# Reading an antibody interface: heavy-chain and light-chain contacts on a cytochrome c-type domain

The target is the Cytochrome C Planctomycete-type domain-containing protein from Roseimicrobium sp. ORNL1.

Target sequence, numbered from its first residue: MAPLNSYADVQALLDTFVANNNVPINLAPHRAFWKTMTYQEFITGNIPRVEDPDTGNPLKVLVVNDSKNSNLIMSLSGTPGTIFDPNTGSIGQMPPSGPFMDPADIARIADWIDRGCPNN

Starting antibody, each chain numbered sequentially from its own first residue: VH: EVQLLESGGGLVQPGGSLRLSCAASGFTVGSYKMSWVRQAPGKGLEWVSAITGNGRSIYYADSVKGRFTISRDNSKNTLYLQMNSLRAEDTAVYYCVKHRKIGFGGTGGDKESWGRGTTVTVSS VL: QSVLTQPPSVSEAPGQRVTIACSGSSSNIGSKFVSWYQQLPGKAPTLLIYYTSFRPSGVSDRFSGSKSGTSASLAISGLQSEDEADYYCAARDSSLDGIVFGGGTKVTVL

This is the structural model for those sequences.
Amino acid sequence: MAPLNSYADVQALLDTFVANNNVPINLAPHRAFWKTMTYQEFITGNIPRVEDPDTGNPLKVLVVNDSKNSNLIMSLSGTPGTIFDPNTGSIGQMPPSGPFMDPADIARIADWIDRGCPNN
Amino acid sequence: EVQLLESGGGLVQPGGSLRLSCAASGFTVGSYKMSWVRQAPGKGLEWVSAITGNGRSIYYADSVKGRFTISRDNSKNTLYLQMNSLRAEDTAVYYCVKHRKIGFGGTGGDKESWGRGTTVTVSS
Amino acid sequence: QSVLTQPPSVSEAPGQRVTIACSGSSSNIGSKFVSWYQQLPGKAPTLLIYYTSFRPSGVSDRFSGSKSGTSASLAISGLQSEDEADYYCAARDSSLDGIVFGGGTKVTVL
């Protein structure tokens, strides 16, 4: 699989997933935030209109160079023990109605994050 | 269909104890944040306590800290509120609340649900 | 005394618009999302608005929420007799580490 090299590549991957699986993204409070956030907002900012339901704190979209602690990755993966855990989490795995993103595509986004979120 | 059935309310003297139960059906208690909210006669709503689905975060209103304990038993699909050292100001209808998951859109029908409540009266 | 302040009552004629104010502080409304609850007489409350301005499925678009600074507002347009109820605002409060409610507002349809 070709690596992702830009924010546009990440946006396209997310758009394709939503379209191919008929994800009702406009009904989610955060909507398709990757379509409206700038690159800088995406890599440094918070998921809009959402907070950690357990603490009330904002949720960063991602942590540059640290995909495993990035909420984008944990939410798509449903990481056990987190607020995104499909069994016990207060948010659950995204999208809540499924189907969930292919682990290979999640790994492509994680690799992009771990390489410093290049924007070529 | 989600249902929440509270029980265990009653008349108790000050300093006494009660254990409220909330039997849940139509969902798994351990998958959702659950709360107790109370309403004194003729008064407004007051949040009492909450527990997260994984059980690791538990919160109490200052007015009940040290006296009340929220817990759950996943094998019985039941939420509890142990109330000790009861005072007259604890007199209220106590509601069990199932919160919705935050990322749930309008599809699938996941909703915040409240029980009908159970009445606690603390009186001499 | 409620942490969040609401007027005790508001009233308007059928078909009109009514707004309910909810005043808080920087530790609650100023930094946290606002929820609104409707409580019909003799019933348990139901969630009307979450995340300040979003409606759960099944809630009429006649209801809308907003906030500015440390104050939130619920608007009811096209007022109907079934809207007669008590309405409560709620928010997380970072100073109290919990949820705080307003004192409630009784809406009367004239």

Structures and binding effects alike are computed, the effects from how a structure prediction model rated each interface; nothing here was measured.

## CDR-H3 and the light-chain loops beside it

In the presence of leucine in place of heavy-chain Ile102 and tryptophan in place of light-chain Tyr51, predicted binding to the target appeared greatly enhanced, and this variant became the running best. Residue 102, in CDR-H3, kept its packing on target Pro53 and its backbone hydrogen bond with Ser90. In CDR-L2, Tyr51 had packed on target Pro29 and Val50; Trp51 also reached Glu51 and Ile91. The larger aromatic surface may have helped, but the two mutations were not separated.

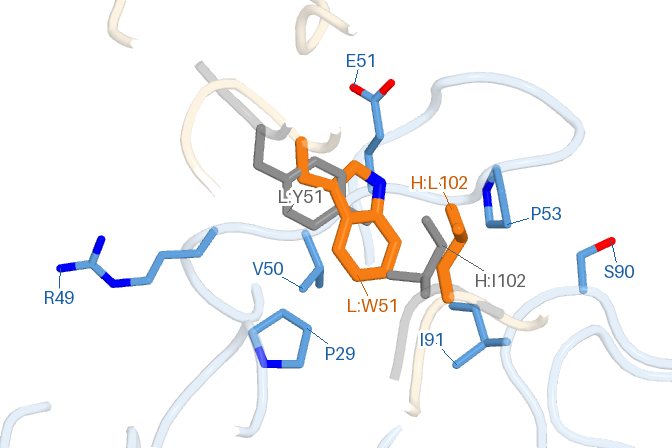
Tryptophan in place of light-chain Tyr51 and leucine in place of heavy-chain Ile102, near target Pro29, Val50, Glu51, Pro53, Ser90 and Ile91, with old side chains gray, new ones orange and target residues blue. Each close-up shows one of several predicted models, with close polar atoms joined by dashes; the text goes by what most predictions agree on, which may be fewer bonds.

The next mutant carried phenylalanine in place of heavy-chain Gly103 and leucine in place of light-chain Phe33; its target binding was predicted to be enhanced, and it became the running best. Gly103, in CDR-H3, had offered only a backbone hydrogen bond with target Ile91. Phe103 kept that bond and packed on His30, Phe84, Ile91, Met94 and Pro96. In CDR-L1, Leu33 held the same contacts as Phe33: packing on Arg49, Val50 and Glu51, plus a hydrogen bond from its own backbone to Glu51. A plausible reason for the gain is the new hydrophobic side chain at 103, where glycine had none.

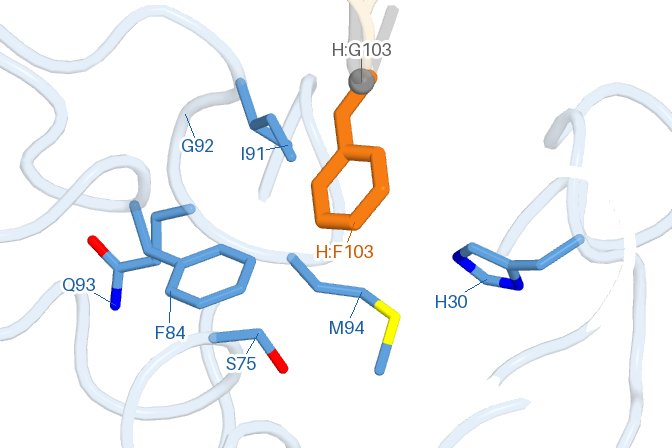
Phenylalanine in place of heavy-chain Gly103, shown with target His30, Phe84, Ile91 and Met94.

## CDR-H2 and CDR-L3 around the Pro53 to Gly56 loop

Four mutations came together: asparagine in place of heavy-chain Thr52, threonine in place of heavy-chain Ser57, tyrosine in place of light-chain Trp51 and tyrosine in place of light-chain Arg92. They left the antibody a stronger binder by prediction, and it became the running best. In CDR-H2, Asn52 added a hydrogen bond to target Asp54 while still packing on it, and Thr57 packed there too, where Ser57 had no steady contact. Heavy-chain Tyr59 lost its contacts with Asp54. Tyr51 gave up Ile91 but kept Pro29, Val50 and a hydrogen bond to the backbone of Glu51. In CDR-L3, Tyr92 bonded to the backbones of Pro53 and Asp54 and packed on Pro53, Thr55 and Gly56. An aromatic ring next to proline may have suited this loop better than arginine's charge, though no single mutation can be credited.

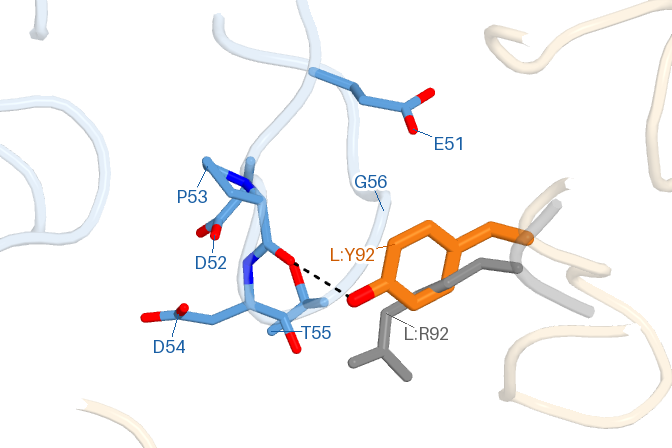
Tyrosine in place of light-chain Arg92, shown with target Pro53, Asp54, Thr55 and Gly56.

It was the variant with leucine in place of heavy-chain Lys33 and glutamine in place of light-chain Tyr92 whose binding was assessed next, and that binding was predicted to be much weaker than that of the running best, which stayed in place. Lys33, in CDR-H1, had bonded to the backbone of target Pro53; Leu33 made only marginal contact. Gln92 kept a bond to the Pro53 backbone but lost the one to Asp54 and the packing on Pro53 and Thr55. Losing the aromatic ring probably contributed, but the change at residue 33 is a second possible cause.

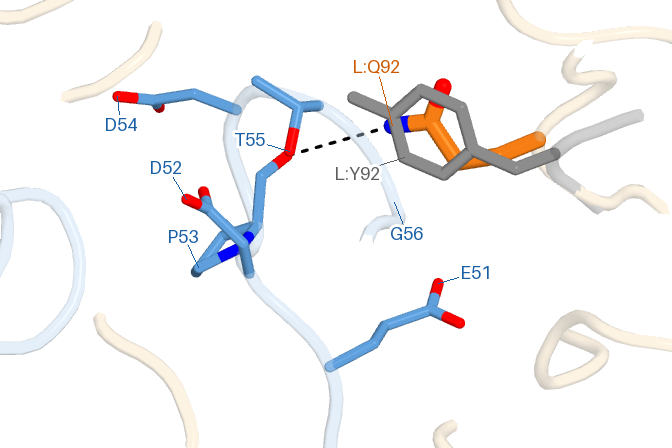
Glutamine in place of light-chain Tyr92, shown with target Pro53, Asp54, Thr55 and Gly56.

## CDR-L1 on the Arg49 to Glu51 strip

Variant with methionine in place of heavy-chain Arg56 and aspartate in place of light-chain Leu33 -> predicted affinity, a large loss; the running best did not change. Arg56, in CDR-H2, had only grazed target Gly81, and Met56 made no steady contact. Leu33 had packed on target Arg49, Val50 and Glu51, with its backbone bonded to Glu51. Asp33 lost that bond and was left with slight contact to Arg49 and Glu51. A negative charge beside Glu51, in place of a hydrophobic side chain, is a likely though unisolated reason.

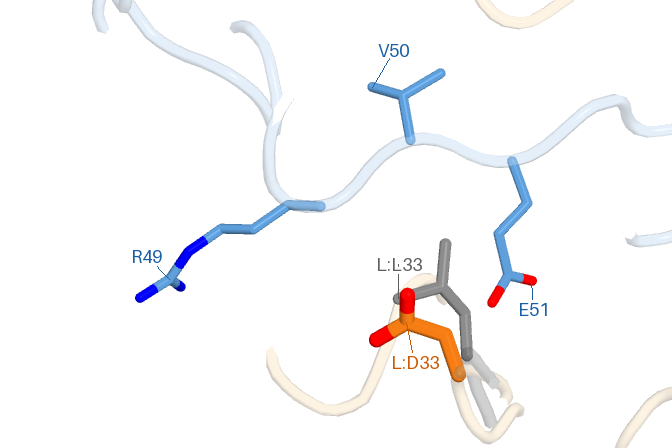
Aspartate in place of light-chain Leu33, shown with target Arg49, Val50 and Glu51.

## Asp54 and its neighbors again

In the presence of arginine in place of heavy-chain Asn52 and asparagine in place of light-chain Tyr92, predicted binding to the target appeared greatly diminished, so the running best was retained. Arg52 replaced the hydrogen bond to target Asp54 with a salt bridge. Asn92, however, packed only on Gly56, having lost Pro53, Thr55 and both backbone hydrogen bonds. Heavy-chain Asn54 and Thr57 lost contacts as well. One added charge pair may not have repaid the loss of tyrosine's broader contact.

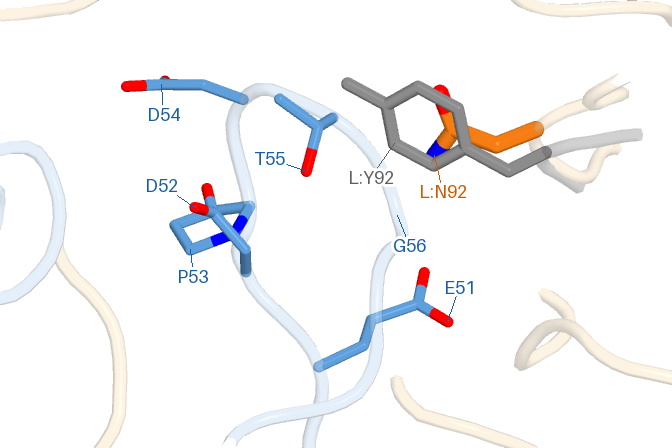
Asparagine in place of light-chain Tyr92, shown with target Pro53, Asp54, Thr55 and Gly56.

## The tip of CDR-H3, with CDR-H1 and CDR-H2

The next mutant had alanine in place of heavy-chain Lys33, serine in place of heavy-chain Arg56, leucine in place of heavy-chain Arg100 and tryptophan in place of heavy-chain Phe103; its target binding was predicted to be about preserved, and the running best was kept. Ala33 lost the bond to the backbone of target Pro53. Residues 56 and 100 had touched the target only lightly beforehand. Trp103 lost its backbone bond with Ile91 but packed on His30, Ile47, Val50, Leu59, Phe84, Ile91 and Met94. Its large hydrophobic surface may have offset losses elsewhere.

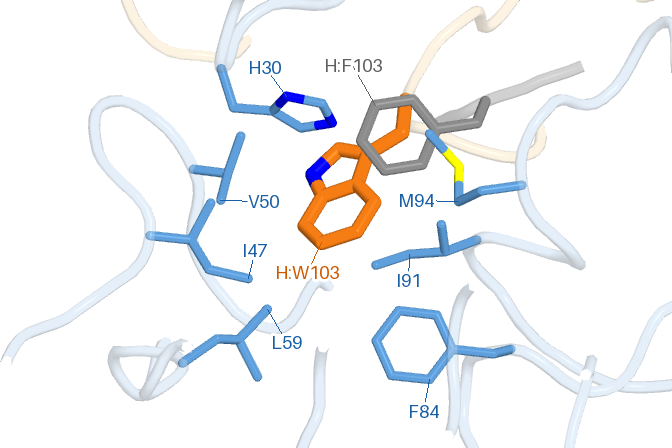
Tryptophan in place of heavy-chain Phe103, shown with target His30, Ile47, Val50, Phe84, Ile91 and Met94.

Valine in place of Lys33, leucine in place of Asn54, tyrosine in place of Thr57 and proline in place of Gly105, all heavy-chain, left the antibody a much weaker binder by prediction, and the running best stood. Lys33 and Asn54 had bonded to the backbones of target Pro53 and Gly81, and Thr57 had packed on Asp54. No dependable placement of this variant emerged, so its new contacts cannot be read. Two polar side chains had become nonpolar, which may have cost hydrogen bonds.

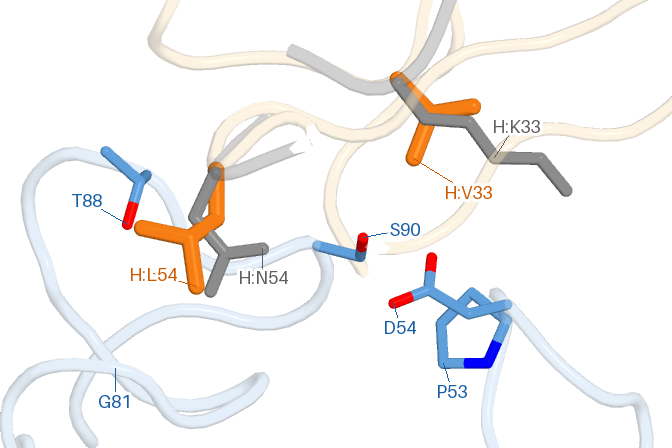
Leucine in place of heavy-chain Asn54 and valine in place of heavy-chain Lys33, shown with target Pro53, Asp54, Gly81 and Thr88.

It was the variant with threonine in place of heavy-chain Lys101 and arginine in place of light-chain Phe54 whose binding was assessed next, and that binding was predicted to be far weaker than that of the running best, which was not replaced. Lys101, in CDR-H3, had bonded to the backbone of target Gly89, and Phe54, in CDR-L2, had packed on Pro29. The predicted complex was too uncertain to show what followed. Exchanging an aromatic side chain for a charged one beside proline is a reasonable suspect.

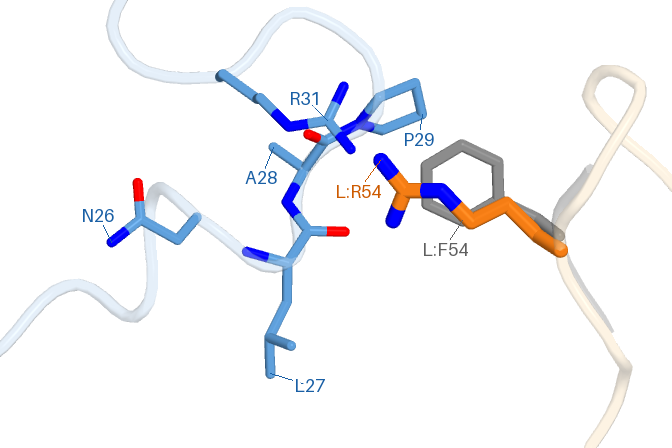
Arginine in place of light-chain Phe54, laid onto the earlier design's pose near target Leu27, Ala28 and Pro29.

Variant with heavy-chain tyrosine in place of Gly53, glutamate in place of Leu102 and leucine in place of Phe103, and light-chain tyrosine in place of Leu33 -> predicted affinity, a large loss; the running best was unchanged. Leu102 had packed on target Pro53, Phe103 on Ile91 and Pro96, and light-chain Leu33 on Arg49, Val50 and Glu51. Again the modelled pose was unreliable. Putting a charge at 102, where a hydrophobic side chain had met proline, may have hurt.

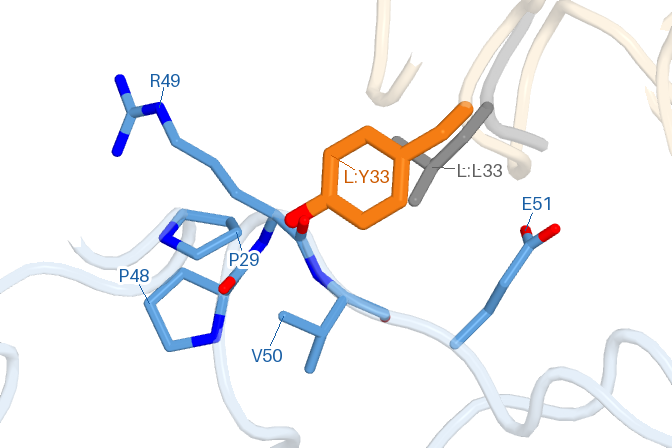
Tyrosine in place of light-chain Leu33, laid onto the earlier design's pose near target Arg49, Val50 and Glu51.

## Several loops at once

In the presence of heavy-chain leucine in place of Gly30, leucine in place of Asn52 and phenylalanine in place of Gly105, with light-chain methionine in place of Leu33, predicted binding to the target appeared greatly diminished, and the running best was kept. Met33 preserved every contact of Leu33, and Phe105 gained packing on target Met94. Leu52 still packed on Asp54 but lost the hydrogen bond, as expected of a nonpolar side chain. Asn54 and Thr57 also lost their contacts.

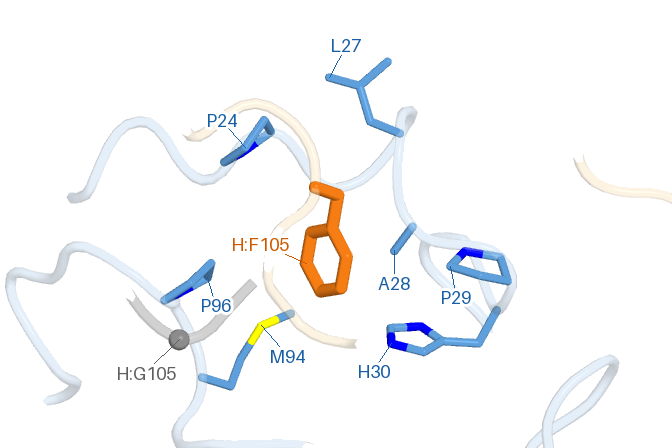
Phenylalanine in place of heavy-chain Gly105, with the old binder laid onto the new pose near target Met94 and Pro96.

The next mutant combined heavy-chain isoleucine in place of Thr57 and threonine in place of Phe104 with light-chain tyrosine in place of Leu33 and histidine in place of Tyr92; its target binding was predicted to be greatly diminished, and the running best remained. Ile57 still packed on target Asp54, and residue 104 touched Pro96 only lightly before and after. Tyr33 even added a bond to the backbone of Arg49. His92 lost its backbone bonds to Pro53 and Asp54 and its packing on Pro53, perhaps because its ring is smaller than tyrosine's.

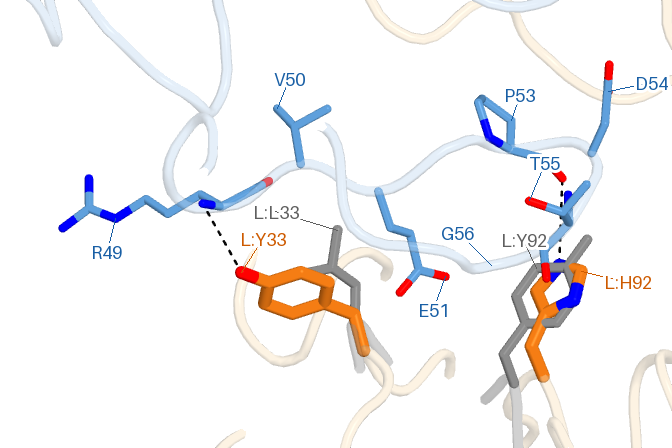
Histidine in place of light-chain Tyr92 and tyrosine in place of light-chain Leu33, shown with target Arg49, Val50, Glu51, Pro53 and Asp54.

Heavy-chain isoleucine in place of Thr57 and valine in place of Leu102, with light-chain arginine in place of Lys32 and histidine in place of Leu33, left the antibody a much weaker binder by prediction; the running best held. Ile57 and Val102 kept their contacts, and Arg32 kept Lys32's bond to the backbone of target Gly56. His33 lost its packing on Val50 and its backbone bond to Glu51, possibly because histidine is more polar than leucine. Light-chain Tyr92 also lost Pro53.

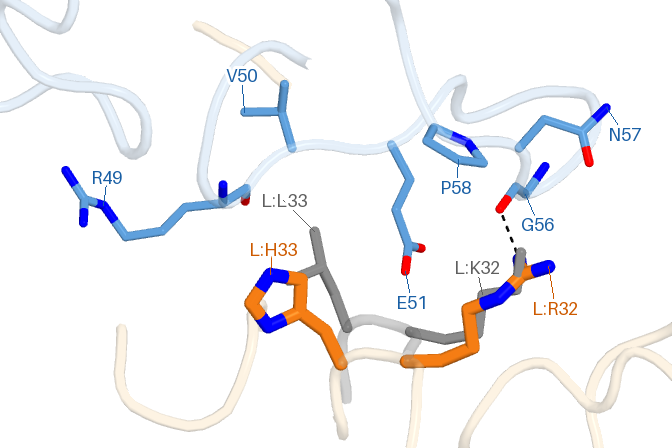
Histidine in place of light-chain Leu33 and arginine in place of light-chain Lys32, shown with target Arg49, Val50, Glu51 and Gly56.

It was the variant with heavy-chain phenylalanine in place of Leu102 and valine in place of Phe103, and light-chain arginine in place of Tyr51 and proline in place of Phe54, whose binding was assessed next; that binding was predicted to be far weaker than that of the running best, which was retained. Tyr51 and Phe54 had both packed on target Pro29. With no trustworthy pose, the contacts do not explain the loss. Removing two aromatic side chains from beside that proline may have contributed.

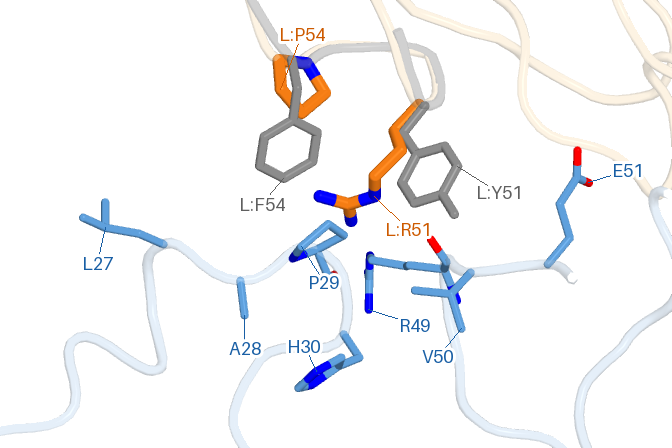
Arginine in place of light-chain Tyr51 and proline in place of light-chain Phe54, laid onto the earlier design's pose near target Pro29, Val50 and Glu51.

## The best design and what the target wants

The best design overall was the variant that brought in heavy-chain Asn52 and Thr57 and light-chain Tyr51 and Tyr92. It was predicted to bind far better than the starting antibody.

Best design, heavy-chain and light-chain: VH: EVQLLESGGGLVQPGGSLRLSCAASGFTVGSYKMSWVRQAPGKGLEWVSAINGNGRTIYYADSVKGRFTISRDNSKNTLYLQMNSLRAEDTAVYYCVKHRKLFFGGTGGDKESWGRGTTVTVSS VL: QSVLTQPPSVSEAPGQRVTIACSGSSSNIGSKLVSWYQQLPGKAPTLLIYYTSFRPSGVSDRFSGSKSGTSASLAISGLQSEDEADYYCAAYDSSLDGIVFGGGTKVTVL

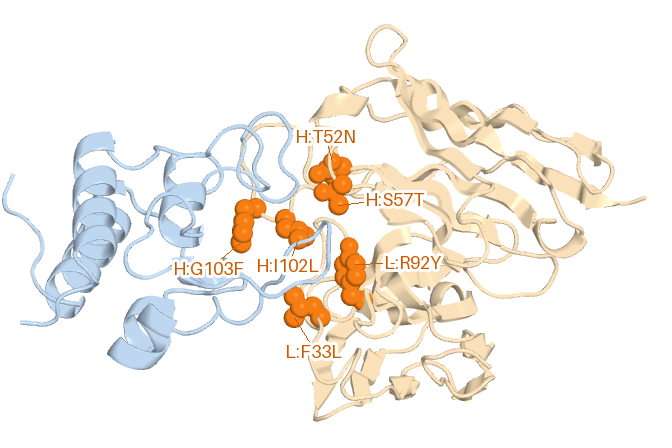
The whole final complex, with the target pale blue, the binder pale orange and the side chains that differ from the start as orange spheres.

The predictions favor a large aromatic side chain at heavy-chain 103, against target Ile91 and its neighbors: phenylalanine came with a gain, and tryptophan held level in company. At heavy-chain 102 they favor leucine against Pro53; glutamate, phenylalanine and valine appeared only in losing combinations.

Around target Asp54, they favor asparagine at heavy-chain 52 and threonine at 57. A salt bridge from Arg52 did not rescue its variant. At light-chain 92, tyrosine is favored: glutamine, asparagine and histidine all gave up contacts on this loop, each alongside other mutations.

On the light-chain side, the predictions favor leucine at 33, with aspartate the clearest choice to avoid. Methionine and tyrosine could keep its contacts, yet their combinations still lost. Aromatic residues at 51 and 54 suit Pro29; arginine at either, or proline at 54, came only with large losses.

Lys101 and Asn54 of the heavy-chain are best kept for their polar contacts, though neither was tested alone. Lys33 is less certain, since alanine there was tolerated in one combination. Above all, retained contacts did not guarantee retained predicted binding, so bundled mutations call for separate tests.